# Mutating a minibinder against a Croceibacter DinB-like protein

The target is a DinB-like domain-containing protein from Croceibacter.

Target sequence: MKKSIIKSLQYTLNKSTDLLTQIDSDSYINNTVGPFYSSVGSHIRHTLDFLNCILNSIENNNDIDLTLRNRDEAISKNKYKAIEEVDSIKNRLDNIKNIEDIVYVIDDCGTGKIGINYTLESILAQANSHTIHHFASISFILYQLNIDYEIKGFGYNATTPIPKRKGI

Starting binder: NDDDDDLDEDALTDEQREALRTFRKKLASFIDFLRAKHPEKTKAITALKAKLRAAFRKKLREAQQ

Backbone model:
């Protein structure tokens, strides 16, 4: 065994493909659920933009600037394009080698830009949590729309106990 | 609206749970195909989606008895 954050992140990304194959395209783009009126597609796009920011930066030997993410709006409107992009990202993750290397990450944590030294492994762990954050939002949207899907633990961190359906 | 809320999804076997997942994937793909081919029939296609979902869930519920 060599467990790695790359395997964990790919496992998490597989849940997005599994979800997208279980819902139709009108459900994917539906933006009628408050309070934010964002769609499943919007949340998937945010997830993939974050990952693309990391991957593009390291592939070009640049610092990771999370404040300058590209926005691929076609992803939010086309679930099939989103599935293709997930596959592309999973393959690019396999090409990462020195995950213990130090990378410089620029972010805005609420008070303006700061620079943080991460290991590449650590920023990928943050990407995994960021993805699960959006999955939680997706699960609330789908619940309000009464849209069926089956994915064990969707939107929960692996360390969070999943409440039983009955009861509370 | 033929939703049968009597299906106990927690009581499904692993085989039945996988069959339900497969059904959801096939239904989603079929609905996307119909809406692309017949965009003027969106209301009828939505009603068909609900009927197909209800029929499959009824079949699973009857197997629980």
């Amino acid at each position: 065994m060599k467990k790695s954050i790359i395997k964990s992140l790919q496992y998490t990304l597989n849940k997005s493909t599994d979800l997208l194959t279980q819902i139709d395209s009108d459900s994917y783009i539906n933006n009628t659920v408050g309070p934010f009126y964002s769609s499943v597609g919007s949340h998937i796009r945010h997830t993939l933009d974050f990952l693309n920011c990391i991957l593009n930066s390291i592939e070009n030997n640049n610092d990771i600037d999370l404040t300058l993410r590209n926005r691929d709006e076609a992803i939010s409107k086309n679930k099939y394009k989103a599935i293709e992009e997930v596959d592309s990202i999973k393959n690019r993750l396999d090409n990462i080698k020195n995950i213990e290397d130090i990378v410089y990450v620029i972010d805005d944590c609420g008070t303006g830009k700061i620079g943080i030294n991460y290991t590449l492994e650590s920023i990928l762990a943050q990407a995994n949590s960021h993805t699960i954050h959006h999955f939680a939002s997706i699960s609330f949207i789908l619940y309000q729309l009464n849209i069926d899907y089956e994915i064990k633990g969707f939107g929960y961190n692996a360390t969070t106990p999943i409440p039983k359906r009955k009861g509370i | 609206n033929d939703d049968d809320d009597d299906l106990d999804e927690d009581a499904l076997t692993d085989e039945q749970r996988e069959a339900l997942r497969t059904f959801r994937k096939k239904l989603a793909s079929f609905i996307d195909f119909l809406r692309a081919k017949h965009p003027e029939k969106t209301k009828a296609i939505t009603a068909l989606k609900a009927k197909l979902r209800a029929a499959f869930r009824k079949k699973l519920r009857e197997a629980q008895q």

All structures here are predicted, and every change in binding is a model's estimate rather than a measurement.

## 1. L20F

Binder residue L20, in helix 1, has no steady contact with the target. What does the mutation L20F do?

Result: Predicted binding is unchanged, so the starting binder remains the working design. The ring only grazes target D148, probably too lightly to matter.

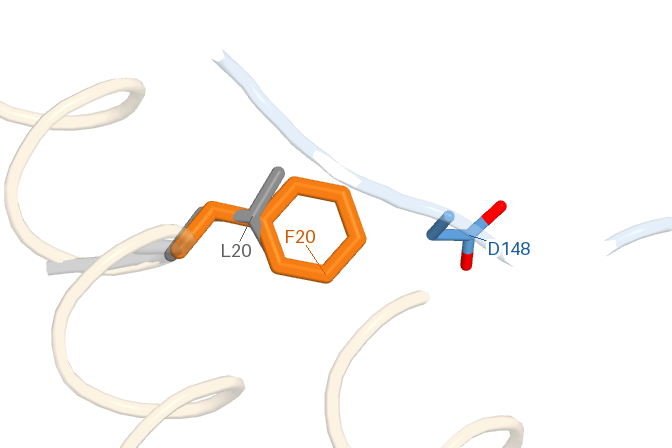
L20F near target D148, with the old side chain gray, the new one orange and target residues blue. In every panel, a dashed line is a polar contact in that particular model; the description keeps to bonds found in a majority of the models.

## 2. E9V/K25A/I31N/R53L

Binder loop residue E9 lies near like-charged target E150. In the binder's helices, K25 and R53 form salt bridges with target D18 and D148, and I31 touches target D24. How does E9V/K25A/I31N/R53L fare?

Result: The candidate comes out behind in the prediction and is dropped. The model cannot place it reliably. Losing the bridges may outweigh any relief from repulsion.

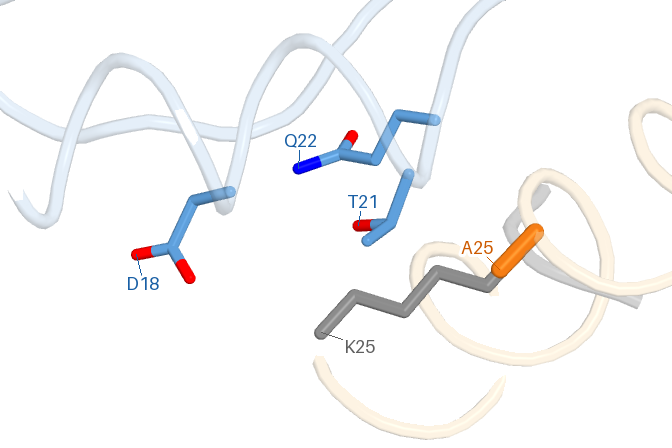
K25A with target D18, T21 and Q22.

## 3. R24N

R24, in binder helix 1, rests against target D148 and Y149. What happens with the shorter, neutral side chain of R24N?

Result: Predicted binding is greatly improved, and this becomes the working design. N24 hydrogen-bonds to target Q22, while binder L20 gains contact with target E150 and binder A28 with target Q22. A compact amide seems to let the helix settle more snugly.

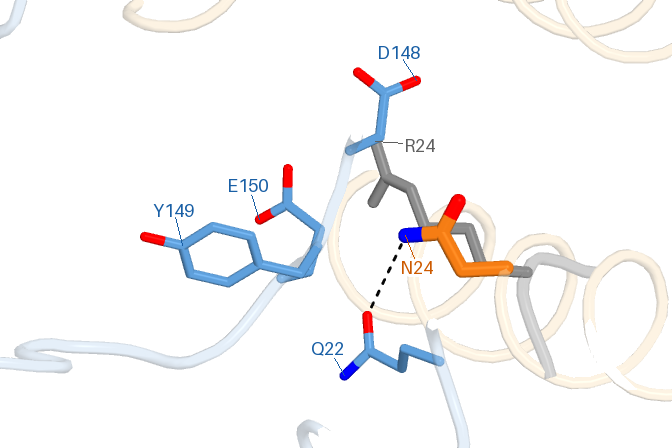
R24N with target Q22, D148, Y149 and E150.

## 4. E9K/D10A/R17Q/R35A

In the binder's loop, E9 pairs with target R165, which binder D10 also touches. In helix 1, R17 bridges to target E150, and R35 to target D24 and D26. What follows from E9K/D10A/R17Q/R35A?

Result: The predicted effect is negative, so none is kept. K9 pairs with target E150, and A10 and Q17 stay in contact, but A35 loses its partners. The new salt bridge probably cannot repay those removed.

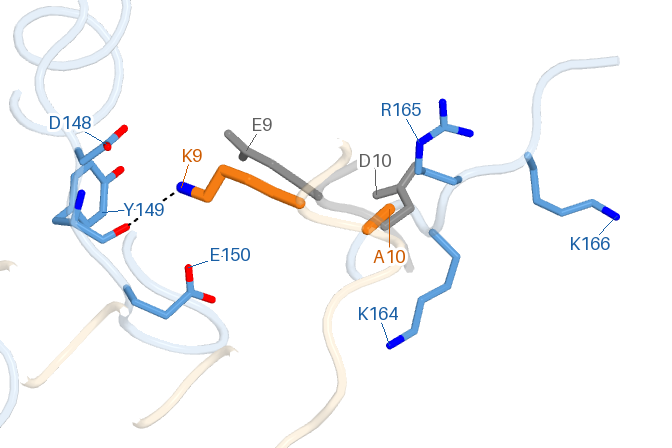
E9K/D10A with target residues including Y149, E150 and R165.

## 5. D8N

Binder loop residue D8 forms a salt bridge with target K166. Does neutralizing it with D8N matter?

Result: Predicted binding is about the same, and the working design stands. N8 has no lasting contact, suggesting that this bridge contributes little.

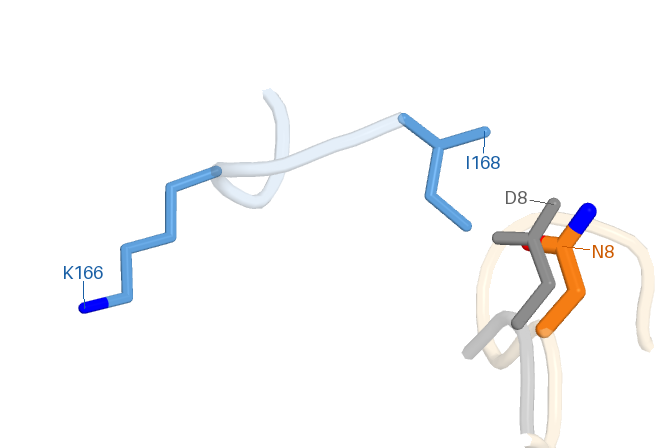
D8N with target K166 and I168.

## 6. D8E/L12A/K25I/K49E

In the binder's loop, D8 pairs with target K166 and L12 brushes target E150. Its helical K25 and K49 bridge to target D18 and D24. What does D8E/L12A/K25I/K49E do?

Result: It is predicted to bind much more weakly and is discarded. No dependable placement emerges. Likely causes are the lost lysine bridges and a new negative charge near target D24.

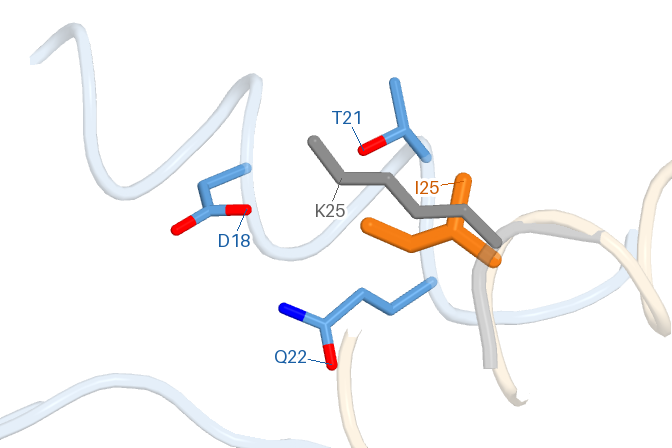
K25I, overlaid on the earlier pose, with target D18, T21 and Q22.

## 7. I31Y

I31, in binder helix 1, leans on target D24. How does the larger, aromatic I31Y compare?

Result: The prediction is about level, and I31 stays. Y31 adds a hydrogen bond to target D26, but binder R35 loses its bridge to target D24, so the changes may cancel.

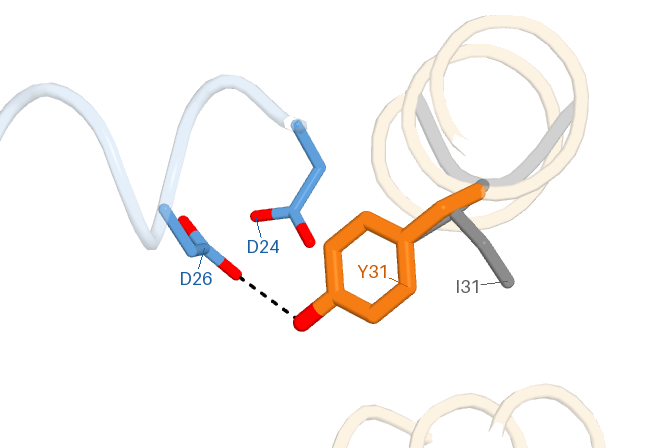
I31Y with target D24 and D26.

## 8. D10Q/R21N/D32L/K49F

D32, in binder helix 1, hydrogen-bonds to target S25 and Y80 and pairs with target K79. Binder D10 touches target R165, while binder R21 and K49 bridge to target D18 and D24. What comes of D10Q/R21N/D32L/K49F?

Result: Predicted binding is sharply reduced, and the set is rejected. Its position on the target is uncertain. Leucine and phenylalanine cannot supply the polar bonds they replace, a plausible part of the loss.

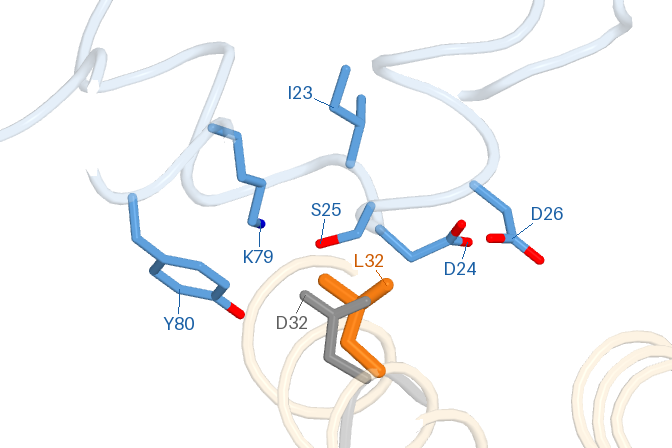
D32L, overlaid on the earlier pose, with target residues including S25, K79 and Y80.

## 9. A28G/H38N/K51N/A55W

A28, in binder helix 1, nestles against target Q22, I23 and D24. Binder H38, in a loop, and K51 and A55, in helix 2, lack steady target contacts. What is the effect of A28G/H38N/K51N/A55W?

Result: The candidate falls far behind in the prediction and is dropped. The model finds no convincing arrangement. Glycine removes a contacting methyl group and may loosen the helix, though the other mutations could also disturb the fold.

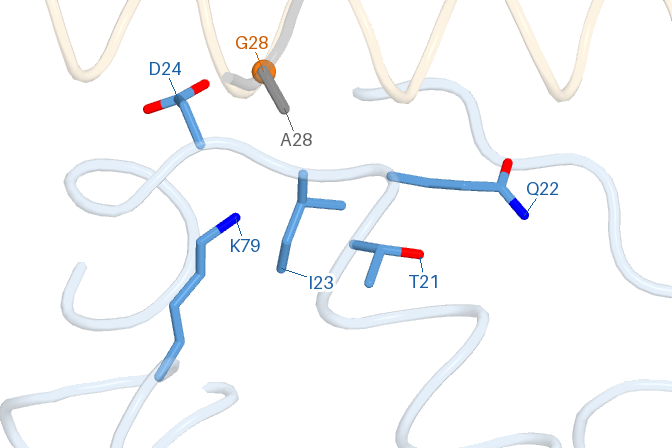
A28G with target residues including Q22, I23 and D24.

## 10. T22N/N24R/K37E/E40D

Binder N24 hydrogen-bonds to target Q22, whereas binder T22, K37 and E40 sit outside the interface. How does T22N/N24R/K37E/E40D turn out?

Result: The predicted effect is strongly negative, and N24 stays. R24 returns to target D148 and Y149, even forming a salt bridge, but binder E9 and R17 lose their bridges and binder L20 leaves target E150. Given candidate 3, the arginine is the likeliest cause.

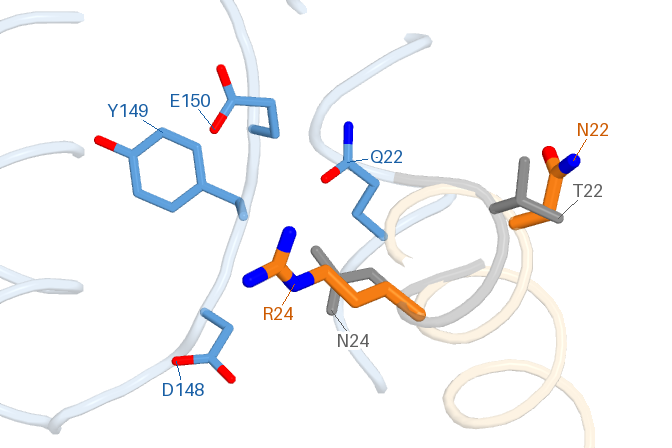
T22N/N24R with target Q22, D148, Y149 and E150.

## 11. D10S/N24K/K41Q/A50E

Binder D10 and N24 contact target R165 and Q22, while binder K41 and A50 have no regular partner. What about D10S/N24K/K41Q/A50E?

Result: Much weaker binding is predicted, so the working design stands. K24 reaches target Q22, D148 and Y149 without asparagine's hydrogen bond. S10 loses contact, and binder E9 loses its bridge. A long, positive side chain again seems unsuited to position 24, though it is not tested alone here.

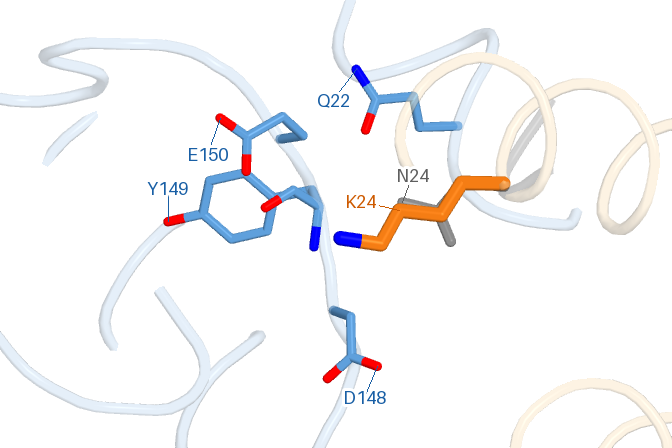
N24K with target Q22, D148, Y149 and E150.

## 12. R21H

R21, in binder helix 1, forms a salt bridge with target D18. What does R21H change?

Result: Predicted binding is essentially unchanged, and R21 is retained. H21 hydrogen-bonds to target D18 and touches target Q22 and E150. This may offset losing the bridges that binder R21 and K25 made.

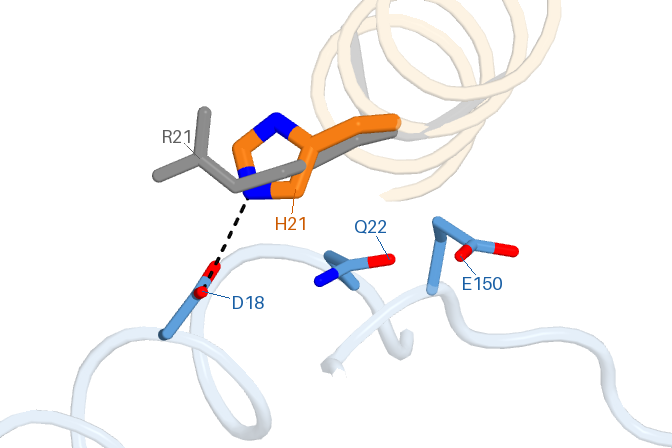
R21H with target D18, Q22 and E150.

## 13. D10T/R17M/R35Q/R57A

Binder D10 touches target R165. The binder's helical arginines pair with target acids: R17 with E150, R35 with D24 and D26, and R57 with D148. How does D10T/R17M/R35Q/R57A fare?

Result: It is predicted to destabilize the complex greatly and is rejected. The binder shifts, with M17 against target E150, Q35 hydrogen-bonded to target D26 and A57 against target I168. These neutral contacts apparently cannot replace the charge pairs.

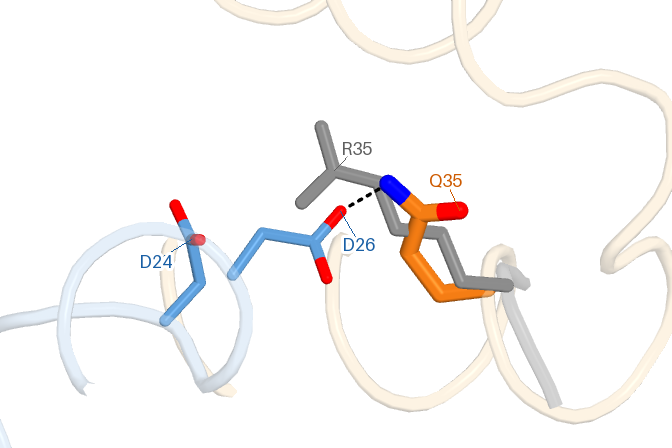
R35Q with target D24 and D26.

## 14. D6G/D8N/E9L/L20F

In the binder's loop, D6 has no steady partner, while D8 and E9 bridge to target K166 and R165. Binder L20 now touches target E150. What does D6G/D8N/E9L/L20F bring?

Result: The candidate is predicted to bind more tightly and becomes the working design. F20 lies across target D148 and E150, L9 rests on target R165, and G6 and N8 make no steady contact. The ring may fit better with N24 present than it did in candidate 1, but no single mutation can be credited from this comparison.

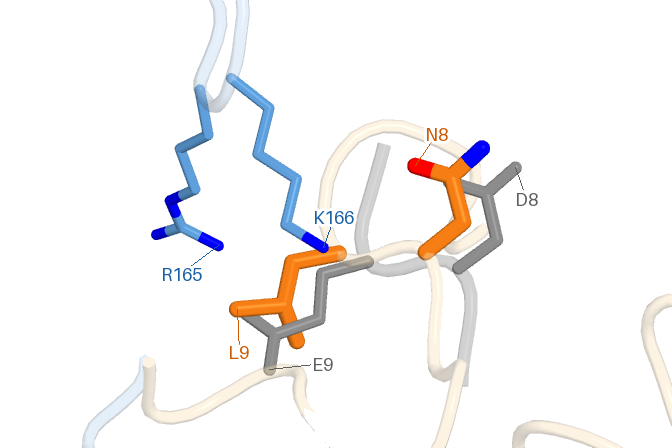
D8N/E9L with target R165 and K166.

## 15. D2W/R17Q/I31H/R53H

D2, near the binder's N-terminus, has a backbone hydrogen bond with target N146. Binder R17 and R53 bridge to target E150 and D148, and binder I31 touches target D24. What happens with D2W/R17Q/I31H/R53H?

Result: Predicted binding is greatly reduced, and the set is dropped. With no trustworthy placement to inspect, the loss of both arginines is only a suspected cause.

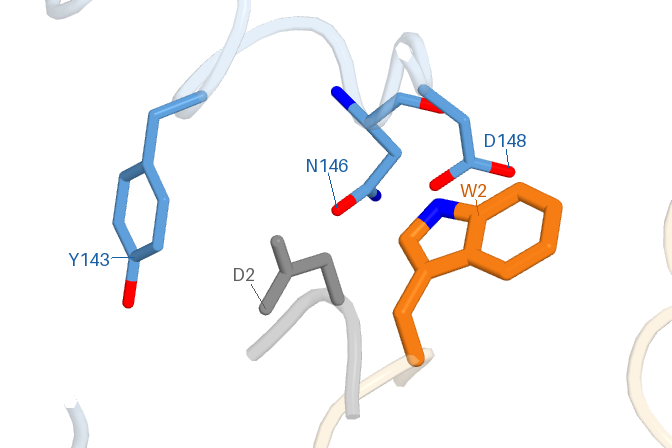
D2W, overlaid on the earlier pose, with target Y143, N146 and D148.

## 16. F20N

Binder F20 lies against target D148 and E150. How does the small, polar F20N compare?

Result: It comes out behind in the prediction, so F20 stays. N20 hydrogen-bonds to both acids, but binder R53 and R57 lose their bridges to target D148. The ring may help hold that acid where the arginines can reach it.

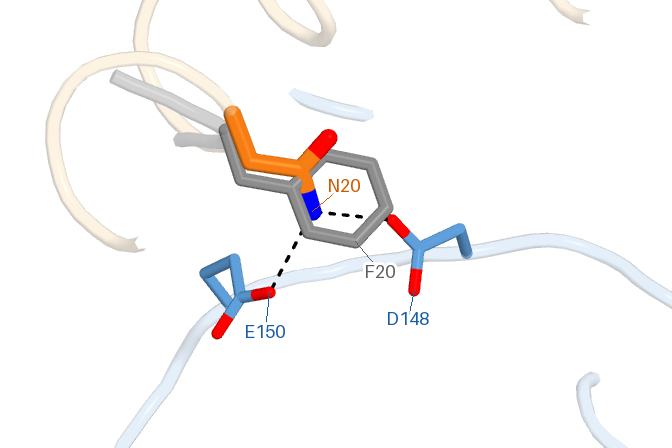
F20N with target D148 and E150.

## 17. L9T

Binder loop residue L9 rests on target R165. Does L9T make a difference?

Result: The predicted effect is neutral, and L9 is kept. T9 only skims that arginine, so close packing here seems dispensable.

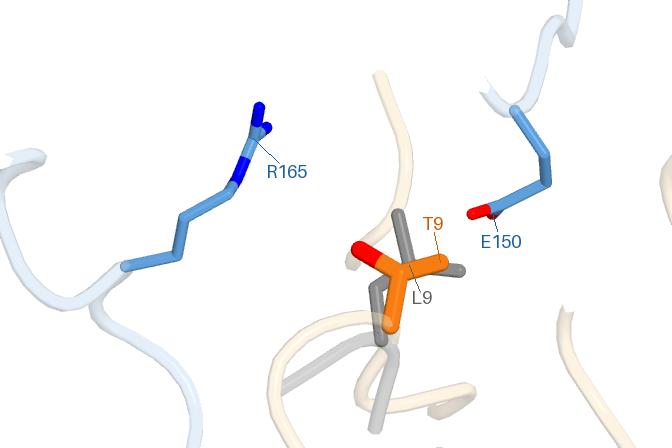
L9T with target E150 and R165.

## 18. L9F/R21E/D32N/K49G

Binder L9 touches target R165, and binder R21, D32 and K49 pair with target D18, K79 and D24, respectively. What follows from L9F/R21E/D32N/K49G?

Result: The candidate is predicted to bind far more weakly and is discarded. The model cannot settle on a placement. The mutations remove those charge pairs, and E21 probably repels target D18.

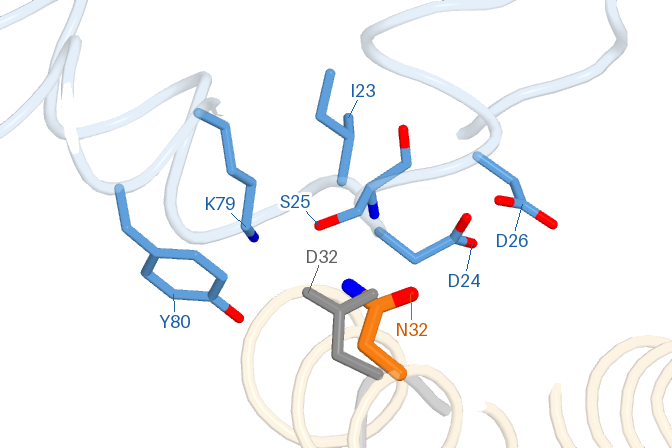
D32N, overlaid on the earlier pose, with target residues including S25, K79 and Y80.

## 19. R17Q/F20Y/N24Y/D32T

Along binder helix 1, R17 and F20 contact target E150, N24 bonds to target Q22, and D32 engages target S25, K79 and Y80. What does R17Q/F20Y/N24Y/D32T do?

Result: The predicted effect is strongly negative, and the working design stands. No reliable complex emerges. Crowding at position 24 and lost charges at 17 and 32 could each contribute.

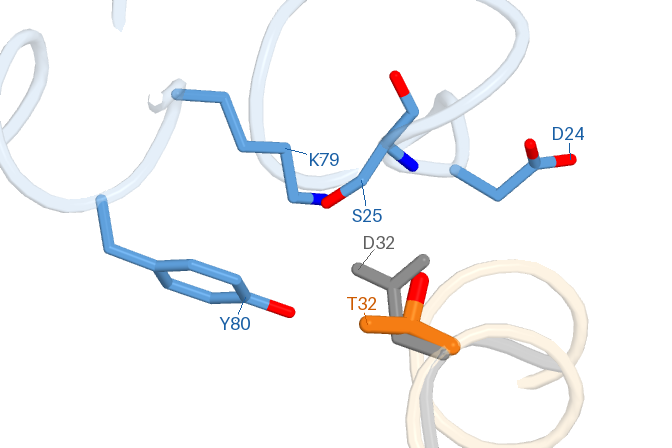
D32T, overlaid on the earlier pose, with target D24, S25, K79 and Y80.

## What does this target want from a binder?

The best design carries D6G/D8N/E9L/L20F/R24N. Its interface is modelled with confidence, and it is predicted to bind far more tightly than the starting binder.

Final sequence: NDDDDGLNLDALTDEQREAFRTFNKKLASFIDFLRAKHPEKTKAITALKAKLRAAFRKKLREAQQ

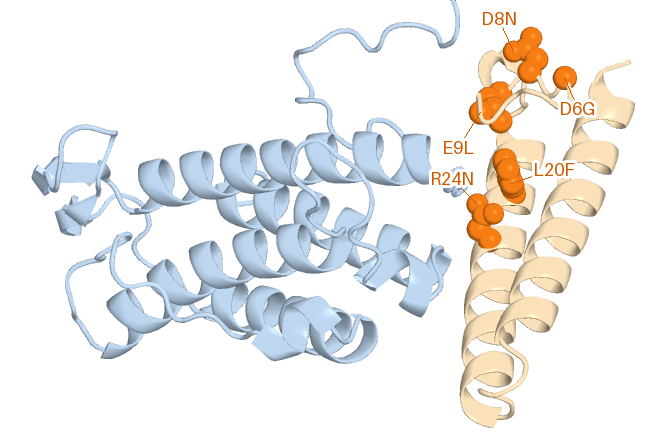
The final complex, with the target pale blue, the binder pale orange and the mutated side chains as orange spheres.

The predictions favor a compact hydrogen-bonding asparagine at binder position 24, facing target Q22, and a large nonpolar side chain such as phenylalanine at 20, against target D148 and E150. Single mutations support both choices.

They also favor positive side chains facing the target's acids: binder R17 at target E150, R21 and K25 at target D18, R35 and K49 around target D24, and R53 and R57 at target D148. Binder A28 offers a small, close-fitting side chain, and binder D32 an acid for target S25, K79 and Y80. This evidence comes from combined mutations, so each residue's share is uncertain.

Binder positions 8 and 9 tolerate change, and histidine at 21 or tyrosine at 31 is about neutral. The predictions argue against long or bulky residues at 24, asparagine at 20, and combinations that put glycine at 28, replace D32, or remove or reverse the positive charges facing the target.